The binder covered a surface of a DUF2726 domain-containing protein from Salmonella enterica where helices, strands and loops meet. This patch is rich in arginine and lysine, with aspartates and tyrosines among them.

Target sequence: MTSVFKGKLITLLEHTFYSGRDKVTFDYVFAAKMKDAGLSITRKFRVDLENGGYRYVDYLITSSDGDRCAIEVDKSHHRDRSVNKIRRLGNLGIPGFVLLRYGKEPLRYSVDGVDVIRATPFR

Starting binder: SMREVFEDLEELFRAYERIEANPALTPEVREELLELTAIDTVAAQLEHAEVLRAGGASPEEERRESRELYRLLERRYGPEVMGFIEAESRRLQ

Backbone model:
Amino acid sequence: MTSVFKGKLITLLEHTFYSGRDKVTFDYVFAAKMKDAGLSITRKFRVDLENGGYRYVDYLITSSDGDRCAIEVDKSHHRDRSVNKIRRLGNLGIPGFVLLRYGKEPLRYSVDGVDVIRATPFR
Amino acid sequence: SMREVFEDLEELFRAYERIEANPALTPEVREELLELTAIDTVAAQLEHAEVLRAGGASPEEERRESRELYRLLERRYGPEVMGFIEAESRRLQ
Repeated sequence: MTSVFKGKLITLLEHTFYSGRDKVTFDYVFAAKMKDAGLSITRKFRVDLENGGYRYVDYLITSSDGDRCAIEVDKSHHRDRSVNKIRRLGNLGIPGFVLLRYGKEPLRYSVDGVDVIRATPFR
Repeated sequence: SMREVFEDLEELFRAYERIEANPALTPEVREELLELTAIDTVAAQLEHAEVLRAGGASPEEERRESRELYRLLERRYGPEVMGFIEAESRRLQ
């Protein structure tokens, strides 16, 4: 499923600088960037599983128009859990991707139909 | 993996130490950073439990390991962060 909002978010994040610091600093800068772009964030969005279990996705980003996109944040490489959560949300009609917060070079690939991108780690 | 969980936790402990050691932070920014530290720590606690279950841990093993993790958090964090951890855990229930 292709989403215009998801594509805009990916473009926004590909040009966002962060220092490659710890997760807390990333989350602080990330939240500020979303607010500056006029976007709302929901931390730890609940995804219910068919067998009565549930998982939390790191972020749900909502535009003023009500468009939504889920983001799982991983360090250097995607986690299978992150891909699975995003895939499940995609099956429910909520687009999403995995964002890598650490690394030395740009990176973009797909796993099981789920996009994985790296935030710009320089500066 | 469990290695990734504890790598994440160690990163959080170092972030906490940097926050506590930074006299330039306003009280408002300091509190926000400590709250984010707690939110991310609770996420690590959830992943810790999931990794144990996926690895076949018995309910007794899971309880024991979760108690050990909580004691580690109490040793590495101060009461303000532990309070935020407890609040976040309640929010997610």

All structures and changes in binding described here were computed, and none was measured experimentally. Each mutant was made from, and compared with, the template: the best design up to that point.

## Mutant 1: E47Q

E47Q was predicted to diminish binding sharply. Glu47, on the binder's second helix, had formed a salt bridge with target Arg79. Glutamine has a similar shape but no charge, which suggested that the charge mattered, although the mutant could not be placed reliably on the target.

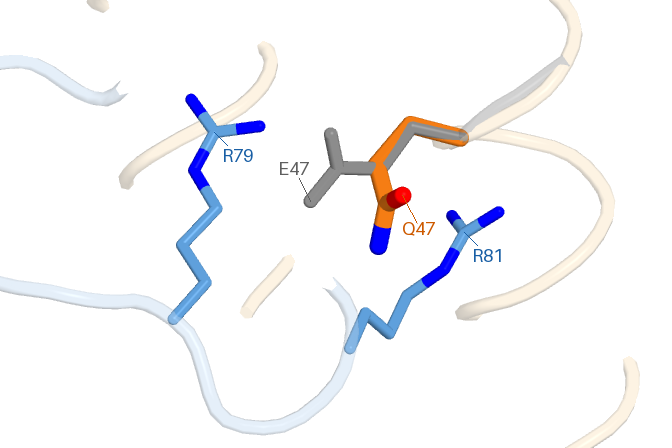
E47Q laid onto the template's pose near Arg79 and Arg81, with the old side chain gray, the new one orange and target residues blue. Dashes in these pictures mark polar contacts in a single prediction; only those that persist from model to model count as bonds in the text.

## Mutant 2: E47K

With E47K, the design ranked far worse. No dependable pose emerged, plausibly because lysine put a positive charge where glutamate had paired with target Arg79.

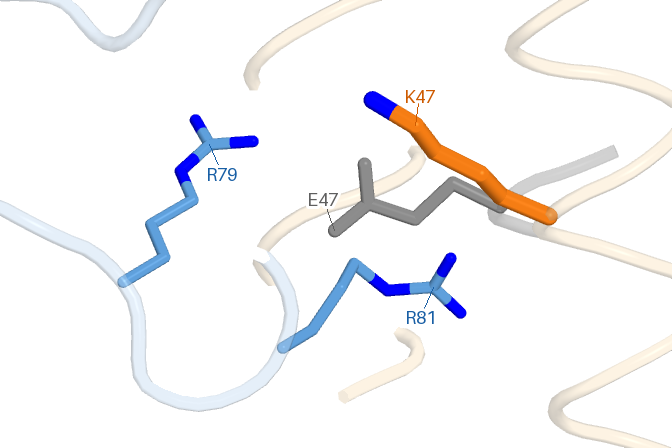
E47K with target Arg79 and Arg81.

## Mutant 3: E50D

The modelled interaction became much weaker with E50D. Glu50, on the second helix, had formed a salt bridge with target Arg55 and rested against Arg81. Aspartate kept the charge but may have been too short, though the uncertain pose left this unconfirmed.

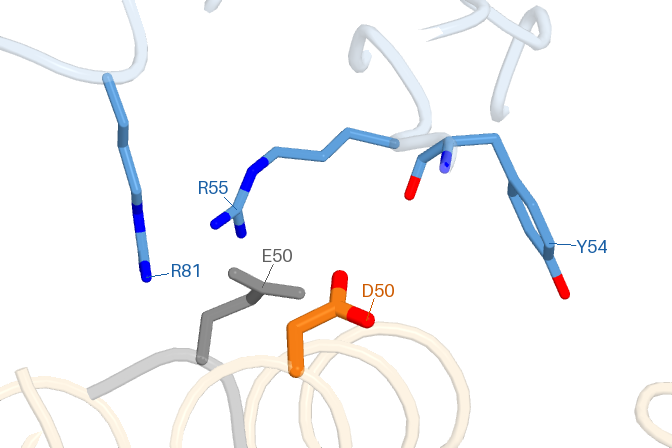
E50D with target Tyr54, Arg55 and Arg81.

## Mutant 4: E11F

E11F ranked far below the template. Glu11, on the first helix, had touched target Asp22, hydrogen-bonded to the Lys23 backbone and formed salt bridges with Lys75 and Arg101. A phenyl ring cannot supply those polar bonds, and the prediction found no convincing arrangement.

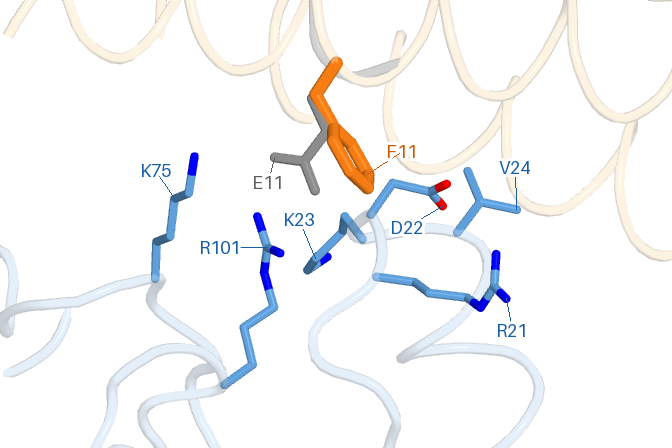
E11F laid onto the template's pose, near target Asp22, Lys23, Lys75 and Arg101.

## Mutant 5: E11Q

Predicted binding fell steeply with E11Q, and the binder's placement became uncertain. Glutamine can still hydrogen-bond, so the likeliest loss was the charge pairing with target Lys75 and Arg101.

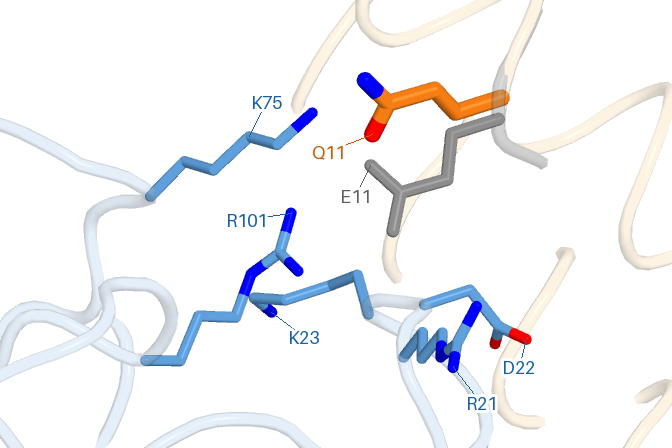
E11Q with target Asp22, Lys23, Lys75 and Arg101.

## Mutant 6: A15Y

A15Y made the modelled interaction much weaker. Ala15, on the first helix, had nestled against target Asp22 and Val24. There was probably too little room for tyrosine, but no reliable pose was available to show a clash.

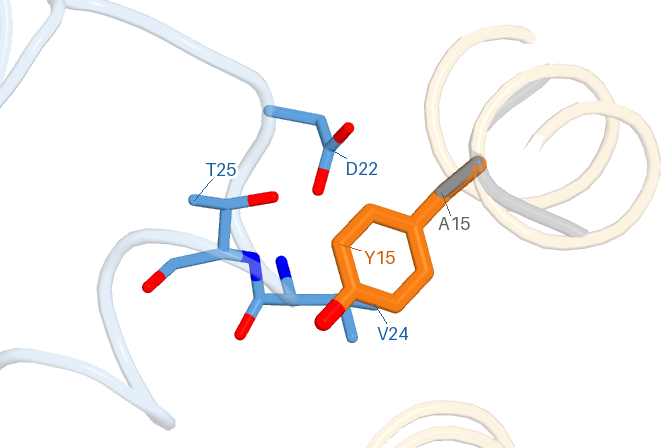
A15Y laid onto the template's pose, near target Asp22, Val24 and Thr25.

## Mutant 7: E47R

The E47R mutant ranked far worse and had no trustworthy pose. Like lysine, arginine gave up the salt bridge to target Arg79 and probably added repulsion.

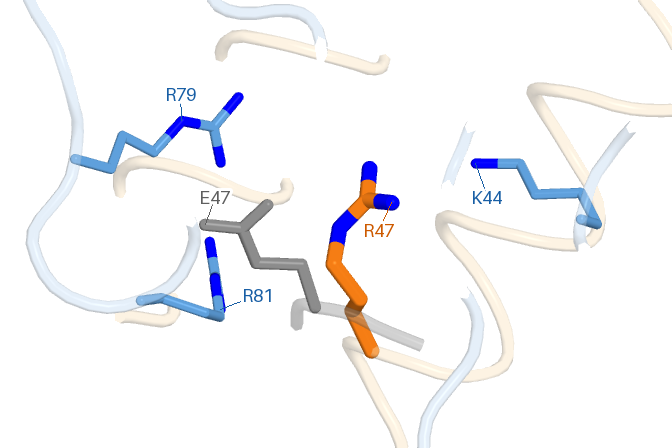
E47R with target Lys44, Arg79 and Arg81.

## Mutant 8: L46H

L46H was predicted to boost binding greatly. Leu46, on the second helix, had lain against target Tyr56. Histidine kept that contact, added one with Tyr54 and hydrogen-bonded to the Tyr54 backbone, so a polar ring seemed to suit these tyrosines.

Elsewhere, binder Asp8 and Asp40 gained salt bridges with target Arg81 and Lys44, respectively, and Leu36 reached Arg43. Binder Glu47 lost its bridge to Arg79, and Leu92 its backbone hydrogen bond to Tyr56. This mutant became the template.

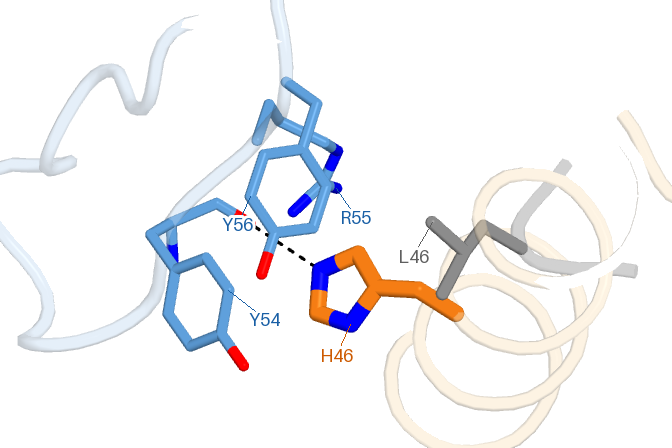
L46H with target Tyr54, Arg55 and Tyr56.

## Mutant 9: E47Q

On the new template, E47Q ranked far worse, with no settled pose. Glu47 had by now been pairing with target Arg55 and Arg81. Its partners had changed, but the need for a negative charge apparently remained.

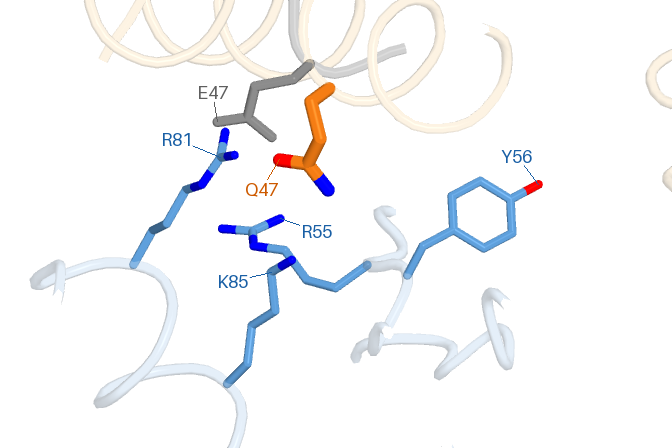
E47Q with target Arg55, Tyr56, Arg81 and Lys85.

## Mutant 10: E11S

E11S greatly diminished predicted binding and left the pose in doubt. In this template, Glu11 had bonded to target Arg101 and the Lys23 backbone. Serine is short and, like phenylalanine and glutamine, lacks the charge that this position appeared to need.

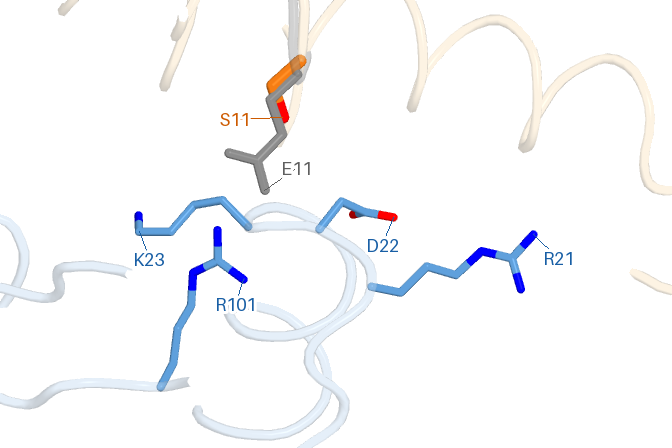
E11S with target Arg21, Asp22, Lys23 and Arg101.

## Mutant 11: D40Y

D40Y left the ranking essentially unchanged. Asp40, on the second helix, had formed salt bridges with target Lys23 and Lys44 but sat near the like-charged Asp27. Tyrosine lay against these residues and hydrogen-bonded to Asp27 and Tyr59. Meanwhile, binder Ala15 lost contact with target Val24, and Arg18 stopped pressing against Asp22. Gains and losses may have cancelled, and the template was retained.

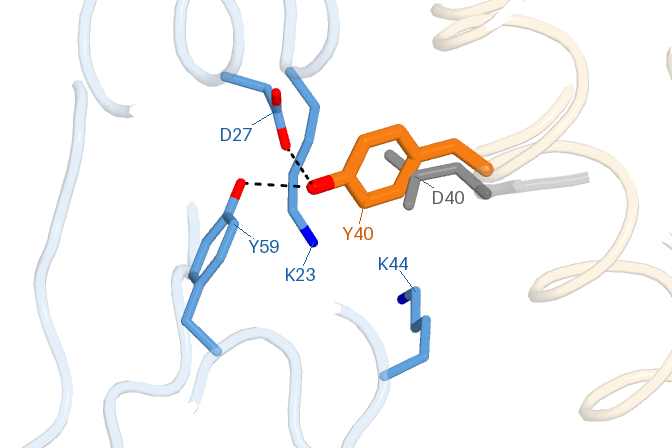
D40Y with target Lys23, Asp27, Lys44 and Tyr59.

## Mutant 12: H46Q

The modelled interaction weakened greatly with H46Q. Glutamine still touched target Tyr56 but lost histidine's contact and backbone hydrogen bond with Tyr54. Binder Leu92 regained its hydrogen bond to Tyr56, while Ala43 parted from Lys44. Since leucine had also trailed histidine, neither a hydrophobic nor a flexible polar side chain seemed to match the ring.

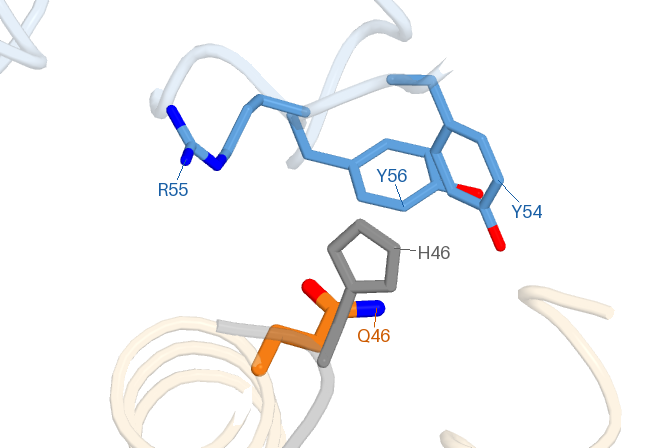
H46Q with target Tyr54, Arg55 and Tyr56.

## Mutant 13: E4Q

E4Q ranked much worse, and its placement was unreliable. Glu4, on the first helix, had only leaned against target Arg79, so the contacts did not explain so large a drop. Lost attraction to this basic region was one possibility.

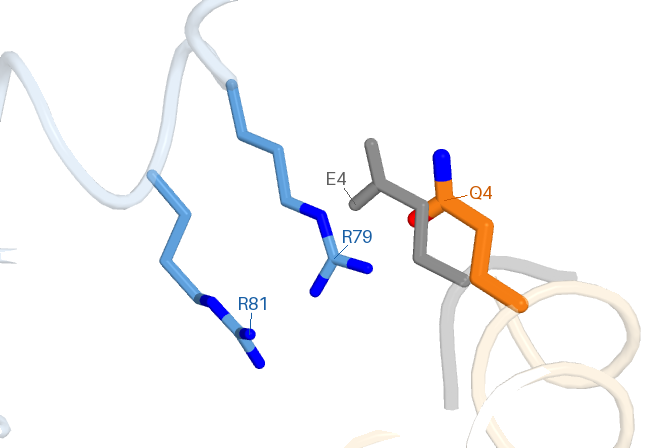
E4Q with target Arg79 and Arg81.

## Mutant 14: D40W

A large boost in binding was predicted for D40W. Tryptophan gave up aspartate's salt bridges but spread across target Lys23, Arg43, Lys44, Asp58 and Tyr59, and replaced the like-charge encounter with Asp27 with a hydrogen bond. Tyrosine had also bonded to Asp27, so the advantage probably came from the larger ring, which additionally reached Arg43 and Asp58.

Binder Glu11 regained its salt bridge with target Lys75 but lost its bond to the Lys23 backbone, and Leu92 again hydrogen-bonded to Tyr56. Binder Ile39 left Lys44, and Arg18 no longer pressed against Asp22. This mutant became the template.

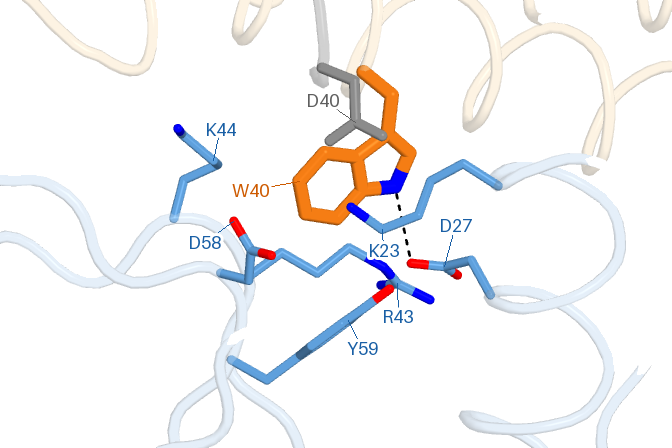
D40W with target Lys23, Asp27, Arg43, Lys44, Asp58 and Tyr59.

## Mutant 15: R18G

R18G made no appreciable difference to predicted binding. Arg18, on the first helix, had formed a salt bridge with target Asp22, whereas glycine made no lasting contact. Binder Leu92 gained a contact with Lys44. The bridge appeared dispensable, but the replacement was not carried forward.

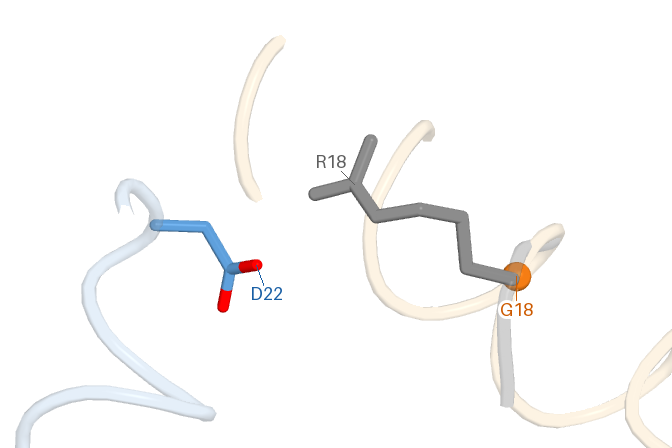
R18G with target Asp22.

## Mutant 16: A43F

The A43F mutant ranked worse than the template. Binder Ala43, on the second helix, had touched target Lys44, and phenylalanine touched Arg43 as well. Binder Glu32 gained a hydrogen bond to Tyr28, but Leu36 and Ile39 lost contact with Arg43, and Glu11 lost its bridge to Lys75. The ring may have displaced its neighbours' contacts.

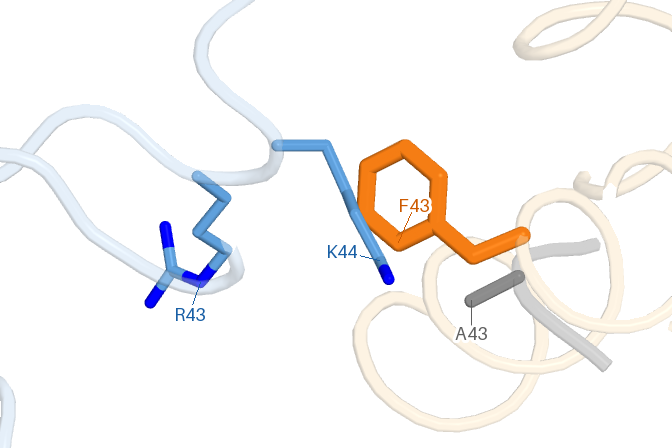
A43F with target Arg43 and Lys44.

## What the predictions favored

The best design carried L46H and D40W. It ranked far above the starting binder, and its interface was predicted with confidence.

Final binder: SMREVFEDLEELFRAYERIEANPALTPEVREELLELTAIWTVAAQHEHAEVLRAGGASPEEERRESRELYRLLERRYGPEVMGFIEAESRRLQ

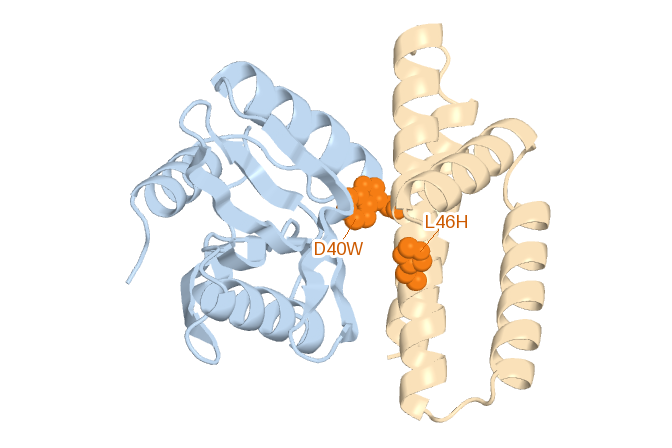
The final complex, with the target pale blue, the binder pale orange and the side chains that differ from the start as orange spheres.

The predictions favored acidic binder residues facing the target's basic ones: Glu11 against Lys75 and Arg101, Glu47 against Arg81, and Glu4, alongside the untested Asp8, against Arg79. Glutamate also outranked aspartate at binder position 50, although it was not among the final contacts.

At binder position 40, they favored tryptophan, broad enough to span the target's Lys23, Arg43, Lys44, Asp58 and Tyr59 while hydrogen-bonding to Asp27. At position 46 they favored histidine beside Tyr56, though its Tyr54 contacts did not persist in the final model. Binder Leu33 and Leu36, never varied, provided hydrophobic contact around target Tyr28, while Arg18 mattered little.

The changes to avoid, by these predictions, were neutralizing the glutamates at binder positions 4, 11 and 47, reversing the charge at 47, shortening Glu50, and putting large rings in place of Ala15 or Ala43.